# Tuning a helical minibinder against a BlaI/MecI/CopY family regulator

The binder covers a mostly helical surface on its target, a bacterial BlaI/MecI/CopY family transcriptional regulator. Near the target's N-terminus, a leucine and a tryptophan sit among polar and charged side chains. Later helices add a leucine-rich stretch bordered by glutamates.

Target sequence: MSEKTRTKPRPTEAELEILQVLWNEGPSTVRAVHEALVSTKATGYTTTLKLMQKMADKGLVTRDESRRSHVYTAAMEAEKTQRQLVQHLLHGAFGGAPGRMVMQALSENPATEEELAEIRQLLDELEHNKRNGETAK

Starting binder: SVAEEKAAIFVRGLRQFDSFRRALEERGASEKKFRRLNSAFLVFLIELSMSDDISYLRKSLNTFYRQASALLN

In silico complex, binder last:
């Protein structure tokens, strides 16, 4: 088909599958990750090992070498990264006017008045959290 | 445009995430289920932020939906 698109070559699909296991299960060995992946359509153990080593080189995971079976942890904290990405997408990735573009997309996929209010509230909360850096509670 | 289509996909993902999150709260779901919902949505957000391939992004949203739906059992 095509070679991969070059908009932003960070985690590949395979790397995201590994990151998802690490976010779900916490720090894990290569074998634990491999066994989790096998349930959906596994690549071989050696492929998983090579990918996880490369991910460590790229900074997507950290590796604890203090034990014989090295333990890998996703470098990005899931909840914080999720919040940061939503803010980024709303304010930048869609080409400048994220609020207007979100409202235009809602017009193409009709929503109730209540859903529109909830989306506006969510957008307002994300803007507030960006400005304040998140108030703890 | 690609930006407009990406915005539509993002909004649909947000609505689905919020709906599933509320459903898990109503059921008193475990922290493990919330973690799985959040990680599935995070994968979707990462792919959305990195790609302009709309077909790929629609598949990404569908994958999120399937994974989130499975948590409601």
């Amino acid at each position: 088909m095509s070679e991969k698109t070059r908009t932003k070559p960070r985690p590949t699909e395979a790397e995201l599958e590994i990151l998802q296991v690490l976010w779900n299960e916490g720090p894990s060995t290569v074998r634990a990750v491999h066994e989790a992946l096998v349930s959906t359509k596994a690549t071989g153990y050696t492929t998983t090992l090579k990918l996880m080593q490369k991910m460590a080189d790229k900074g997507l995971v950290t590796r604890d070498e203090s034990r014989r079976s090295h333990v890998y942890t996703a470098a990005m904290e899931a909840e914080k990264t999720q919040r940061q990405l939503v803010q980024h997408l709303l304010h930048g990735a869609f080409g400048g006017a994220p609020g207007r573009m979100v409202m235009q997309a809602l017009s193409e996929n009709p929503a109730t008045e209540e859903e529109l209010a909830e989306i506006r509230q969510l957008l307002d909360e994300l803007e507030h959290n960006k400005r304040n850096g998140e108030t703890a509670k | 445009s690609v930006a407009e289509e990406k915005a539509a996909i993002f909004v649909r993902g947000l609505r689905q995430f919020d709906s599933f999150r509320r459903a898990l709260e109503e059921r008193g779901a475990s922290e493990k289920k919330f973690r799985r919902l959040n990680s599935a949505f995070l994968v979707f957000l990462i792919e959305l932020s990195m790609s302009d391939d709309i077909s790929y992004l629609r598949k990404s949203l569908n994958t999120f939906y399937r994974q989130a739906s499975a948590l409601l059992n």

The binder has 73 residues. Its first helix faces the target's C-terminal portion, its second spans the N-terminal and central patches, and its third reaches the N-terminal patch. All structures and outcomes here are computed rather than measured, with each effect judged by comparing predicted interfaces. Every round applies one or two swaps to the incumbent, the best design so far.

## Round 1: p.Val43Ala

The swap p.Val43Ala gives a much poorer predicted binder, so the starting design stays. Val43, on binder helix 2, rests against target Leu16 and Gln20, whereas the alanine variant cannot be placed reliably. Trimming the valine probably leaves a gap in the nonpolar packing.

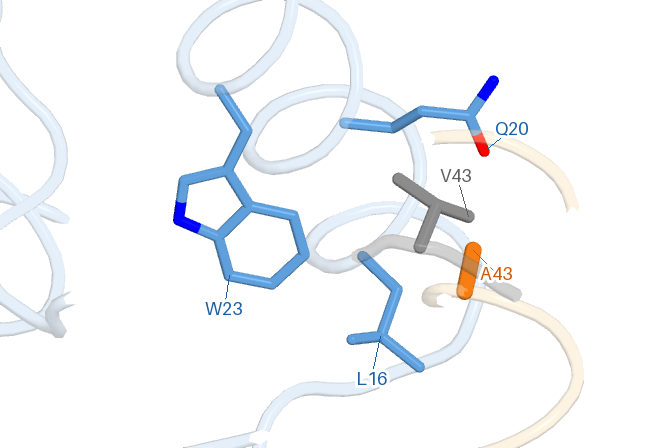
Binder p.Val43Ala beside target Leu16, Gln20 and Trp23, with the old side chain gray, the new one orange and target residues blue. In every panel, a dashed line is a polar contact in that particular model; the description keeps to bonds found in a majority of the models.

## Round 2: p.Arg12Ser and p.Ile46Pro

Together, p.Arg12Ser and p.Ile46Pro make a far poorer predicted binder, and neither is kept. Binder Arg12 only grazes target Asn109, while Ile46 lies against target Leu16 and Trp23. The variant has no dependable docking arrangement. Proline is the likelier culprit, since it lacks the backbone NH that helix 2 would normally use, but the swaps are not tested separately.

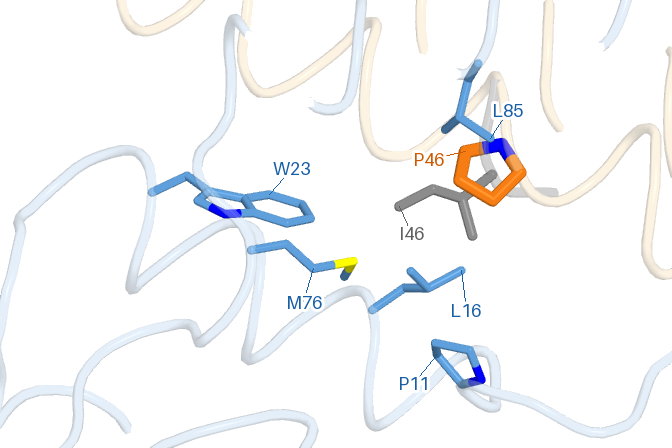
Binder p.Ile46Pro, overlaid on the earlier pose, near target Leu16, Trp23 and Leu85.

## Round 3: p.Ala8Ser and p.Arg15Trp

With p.Ala8Ser and p.Arg15Trp, the design is a better predicted binder and becomes the incumbent. On binder helix 1, position 15 trades a salt bridge to target Glu115 for contact with Ile119. Binder Ser8 brushes target Ala105, as alanine did, and also Asn109. The pose shifts, and binder Glu47 no longer sits close to the like-charged target Glu13. Covering nonpolar surface with the indole ring plausibly helps, though neither swap can claim the gain alone.

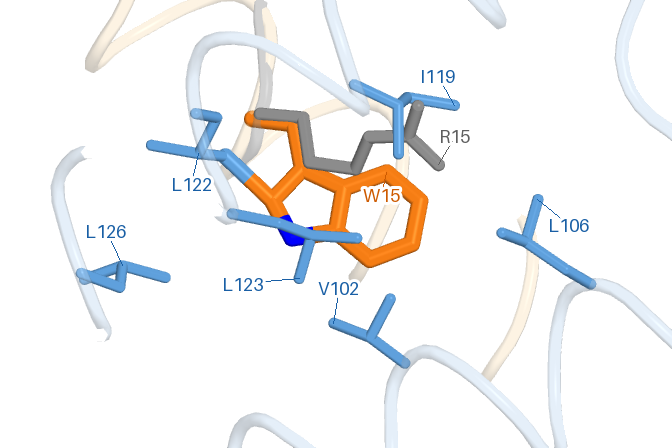
Binder p.Arg15Trp, with the old binder overlaid on the new pose, near target Leu106, Ile119 and Leu122.

## Round 4: p.Arg12Leu and p.Leu42Tyr

A much poorer predicted binder results from p.Arg12Leu with p.Leu42Tyr, and both are dropped. In the incumbent, binder Arg12 now contacts target Asn109, hydrogen-bonds to the Pro110 backbone and pairs with Glu115. Binder Leu42 nestles among target Trp23, Ala78, Thr81 and Gln82. The variant's placement is uncertain, which could reflect lost polar bonds, a tyrosine too bulky for the pocket, or both.

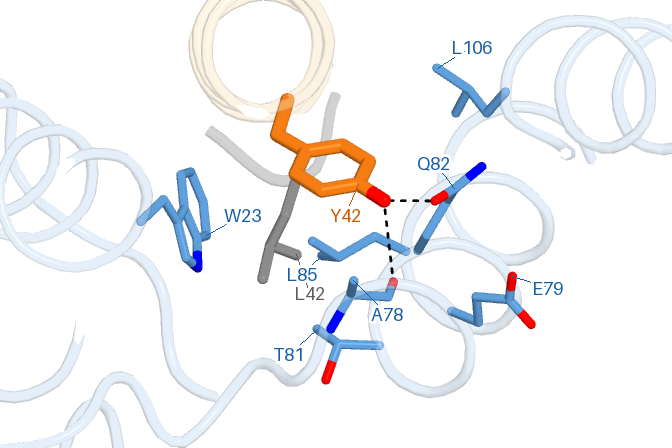
Binder p.Leu42Tyr among target Trp23, Ala78, Thr81 and Gln82.

## Round 5: p.Tyr65Asp

On its own, p.Tyr65Asp yields a far poorer predicted binder and is discarded. Tyr65, on binder helix 3, has no consistent target contact, so the interface contacts do not explain why the variant lacks a reliable pose. One possibility is that replacing an aromatic ring with a short, charged side chain disturbs the binder's own fold.

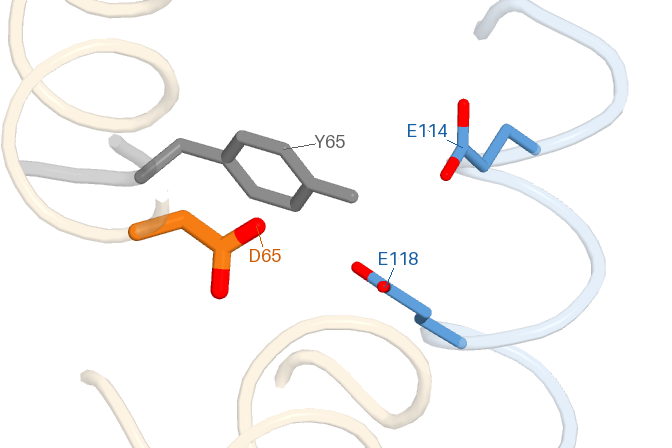
Binder p.Tyr65Asp, overlaid on the earlier pose, with target Glu114 and Glu118.

## Round 6: p.Trp15Arg and p.Arg36Lys

Combining p.Trp15Arg with p.Arg36Lys gives a poorer predicted binder, and the incumbent holds. In a shifted pose, binder Arg15 gives up target Ile119 but regains the Glu115 salt bridge and engages the loop from Asn109 to Ala111, partly through backbone hydrogen bonds. Binder Lys36 loses arginine's salt bridge to target Glu25 and only skims Asn24. The new polar contacts apparently fail to offset the combined losses.

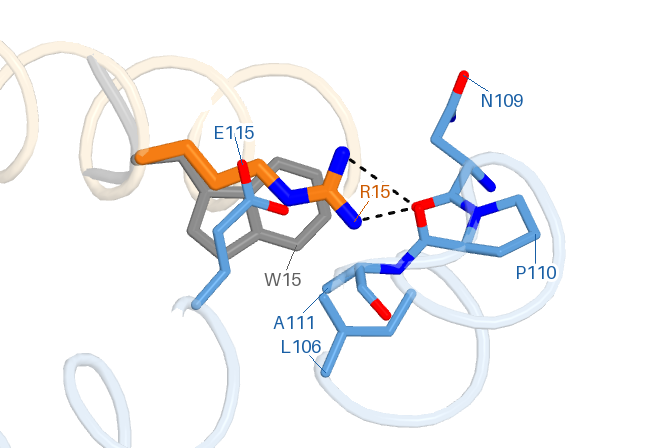
Binder p.Trp15Arg, with the old binder overlaid on the new pose, near target Asn109, Pro110 and Glu115.

## Round 7: p.Trp15Arg and p.Phe41Tyr

The design carrying p.Trp15Arg and p.Phe41Tyr is a poorer predicted binder and is set aside. Binder Arg15 again exchanges target Ile119 for Asn109, Ala111 and Glu115, while binder Tyr41 keeps phenylalanine's contact with target Gln82. Elsewhere, binder Asp18 approaches the like-charged target Glu118, and binder Val43 loses target Leu16. Both reversions point toward tryptophan at position 15, although each comes with a second swap.

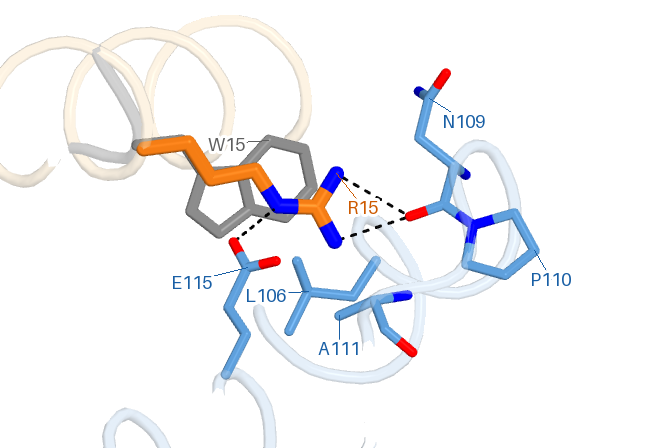
Binder p.Trp15Arg, with the old binder overlaid on the new pose, beside target Asn109, Ala111 and Glu115.

## Round 8: p.Phe17Ile

After p.Phe17Ile, the design is a much poorer predicted binder, so phenylalanine stays. Phe17, on binder helix 1, has only a glancing contact with target Gln82, and isoleucine has no persistent one. The pose moves, and binder Arg35 loses its packing against target Asn24. Such modest changes hardly explain the drop; the ring may instead brace the binder's helices.

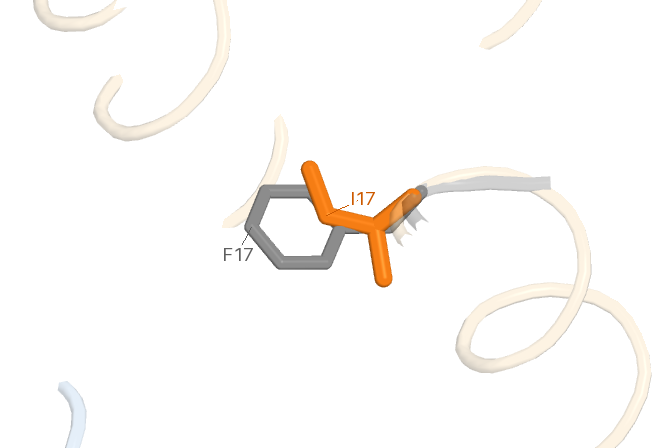
Binder p.Phe17Ile, with the old binder overlaid on the new pose and no target residue close enough to draw.

## Round 9: p.Ala7Met and p.Arg35His

Pairing p.Ala7Met with p.Arg35His produces a far poorer predicted binder, and neither carries forward. In the incumbent, binder Ala7 meets target Phe94, while binder Arg35 lies against target Asn24 and hydrogen-bonds to its backbone. No trustworthy pose emerges for the variant. Methionine may crowd its site, and histidine may be too short to reach that backbone.

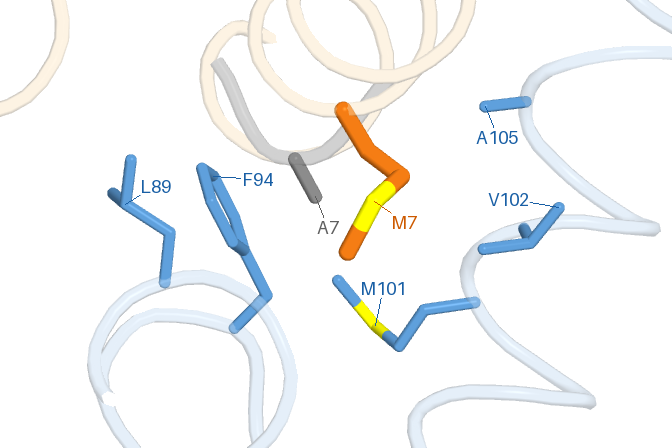
Binder p.Ala7Met near target Phe94, Met101 and Val102.

## Round 10: p.Ala7Tyr

The single swap p.Ala7Tyr makes a much poorer predicted binder and is rejected. Tyrosine still touches target Phe94, but the binder repositions, with its Val11 losing target Val102 and its Arg35 no longer resting against target Asn24. This suggests that a small residue at position 7 lets helix 1 seat closely, which also fits the methionine result.

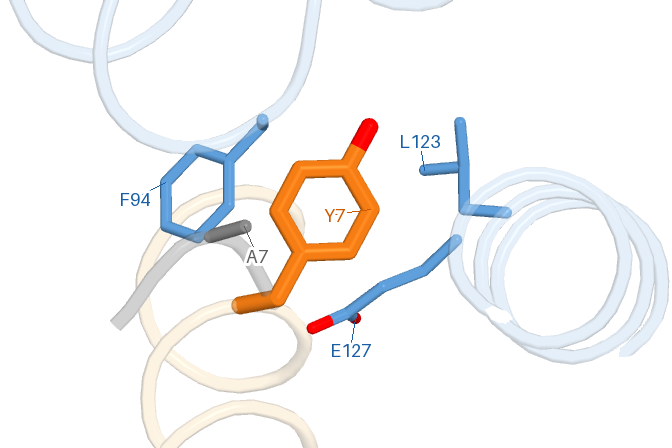
Binder p.Ala7Tyr with target Phe94, Leu123 and Glu127.

## Round 11: p.Glu47Arg

The single swap p.Glu47Arg makes a better predicted binder, which takes over as incumbent. Glu47, on binder helix 2, leans on target Leu16, whereas arginine forms a salt bridge with target Glu13. Binder Tyr56 also gains packing and a hydrogen bond with that glutamate. The benefit belongs to this swap and probably comes from matching an acidic spot with a positive charge.

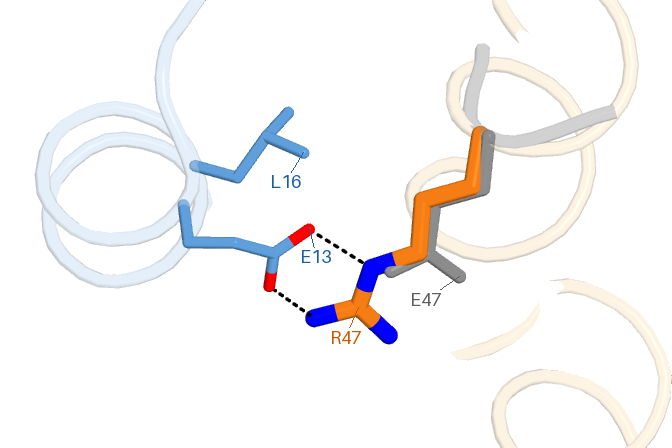
Binder p.Glu47Arg beside target Glu13 and Leu16.

## Round 12: p.Ser39Leu

Introducing p.Ser39Leu leaves a far poorer predicted binder, so serine is retained. Ser39, on binder helix 2, hydrogen-bonds to target Asn24, and the leucine variant finds no convincing placement. Leucine's side chain cannot make that bond and probably puts nonpolar bulk where a polar partner is preferred.

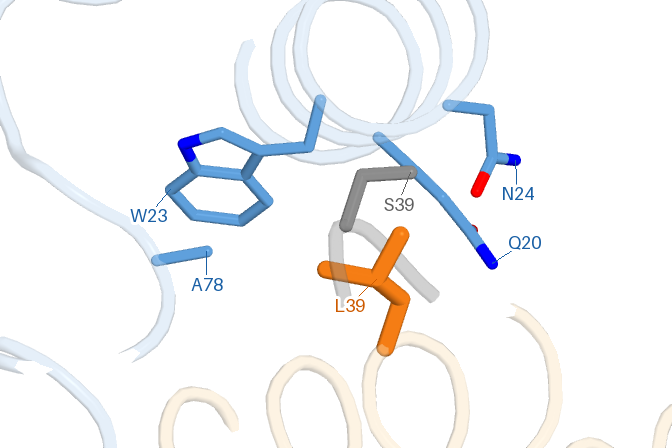
Binder p.Ser39Leu near target Gln20, Trp23 and Asn24.

## Round 13: p.Met50Trp

With p.Met50Trp, the design is a comparable predicted binder, and the incumbent stands. Met50, late in binder helix 2, contacts target Arg10 and Pro11. Tryptophan instead spreads across target Lys8, Pro9 and Arg10, preserving the backbone hydrogen bond to Arg10. Binder Trp15 also gains a hydrogen bond to target Glu118. The added contacts bring no clear advantage, perhaps because the target's N-terminal loop offers little burial.

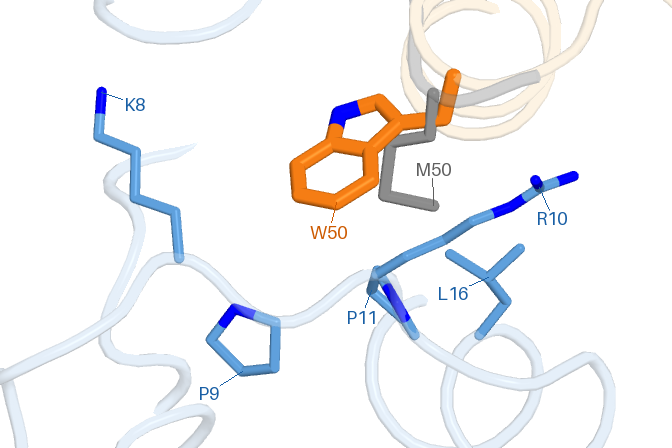
Binder p.Met50Trp alongside target Lys8, Pro9, Arg10 and Pro11.

## Round 14: p.Glu4Asp and p.Phe41His

The pair p.Glu4Asp and p.Phe41His gives a much poorer predicted binder and is not kept. In the incumbent, binder Glu4 hydrogen-bonds to target Gln104, and binder Phe41 sits against target Gln82. The variant cannot be positioned with confidence. Aspartate has less reach and histidine is smaller and more polar than phenylalanine, so either could be responsible.

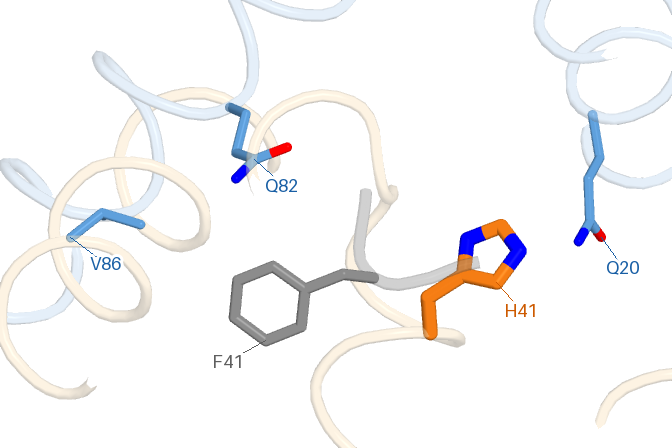
Binder p.Phe41His, overlaid on the earlier pose, with target Gln20, Gln82 and Val86.

## Round 15: p.Ser8Ala and p.Met50Gln

A better predicted binder comes from p.Ser8Ala with p.Met50Gln, and both enter the incumbent. Binder Ser8 only brushes target Ala105, but the restored alanine settles against Leu106. Binder Gln50 stays against target Arg10 and hydrogen-bonds to the Pro11 backbone, replacing the earlier backbone bond to Arg10. Binder Val11, Trp15 and Leu45 gain contacts with target Leu106, Glu118 and Leu89, respectively. Closer helix packing and a polar partner for the loop may both contribute.

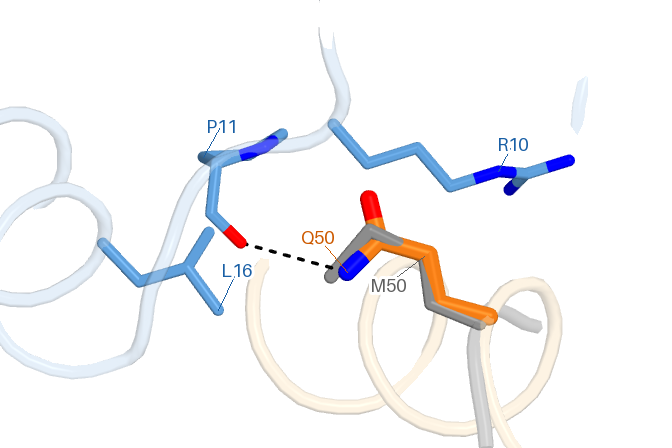
Binder p.Met50Gln near target Arg10, Pro11 and Leu16.

## Round 16: p.Ser39Asn and p.Leu48Ile

Applying p.Ser39Asn and p.Leu48Ile yields a roughly equivalent predicted binder, leaving the incumbent in place. Binder Asn39 keeps the hydrogen bond to target Asn24 and adds packing and a backbone hydrogen bond with target Trp23. Binder Ile48 touches target Leu89, as leucine does. Unless the swaps offset each other, both seem tolerated. Since asparagine approaches leucine in size, polarity looks more important than smallness at position 39.

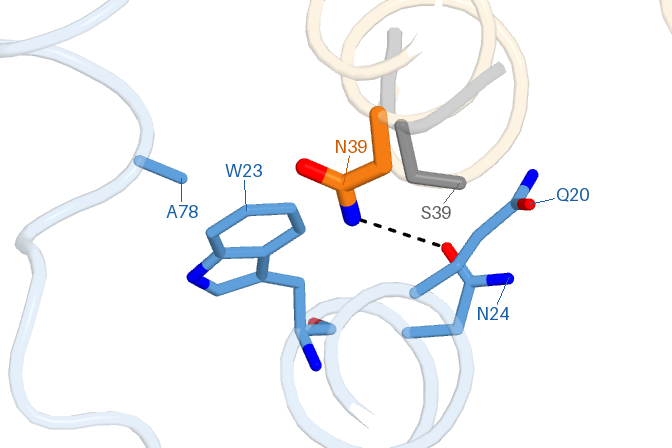
Binder p.Ser39Asn near target Gln20, Trp23 and Asn24.

## The final design and what this target wants

The best design overall is the one from round 15: SVAEEKAAIFVRGLWQFDSFRRALEERGASEKKFRRLNSAFLVFLIRLSQSDDISYLRKSLNTFYRQASALLN

It carries p.Arg15Trp, p.Glu47Arg and p.Met50Gln, with position 8 back to alanine. It is a far better predicted binder than the start, and its interface is modelled with confidence.

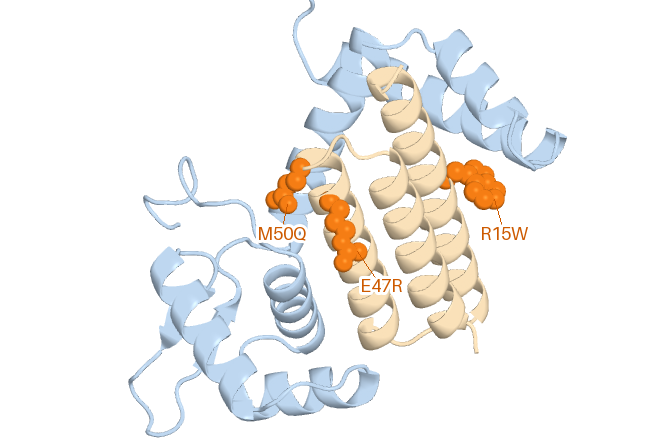
The final complex, with the target pale blue, the binder pale orange and the side chains changed by p.Arg15Trp, p.Glu47Arg and p.Met50Gln as orange spheres.

The predictions favor a closely fitted nonpolar face on binder helix 2. Its Phe41, Leu42, Val43 and Ile46 cover target Leu16, Gln20, Trp23 and Gln82, while its Leu45 and Leu48 reach target Leu89. On helix 1, they favor small residues at positions 7 and 8, beside the nonpolar Phe10 and Val11, and probably a large aromatic at 15 against target Ile119.

Around that core, the preferred designs supply matched polar partners: arginine at 47 for target Glu13, arginine at 36 for target Glu25, and hydrogen-bonding side chains at 35 and 39 for target Asn24. Binder position 50 accepts varied side chains, with glutamine in the best design.

The predictions argue against bulk at binder position 7, trimming Val43, a nonpolar residue at 39 and, less directly, proline in helix 2 or tyrosine at 42. They also favor keeping binder Phe17 and Tyr65, even though these make little or no contact with the target.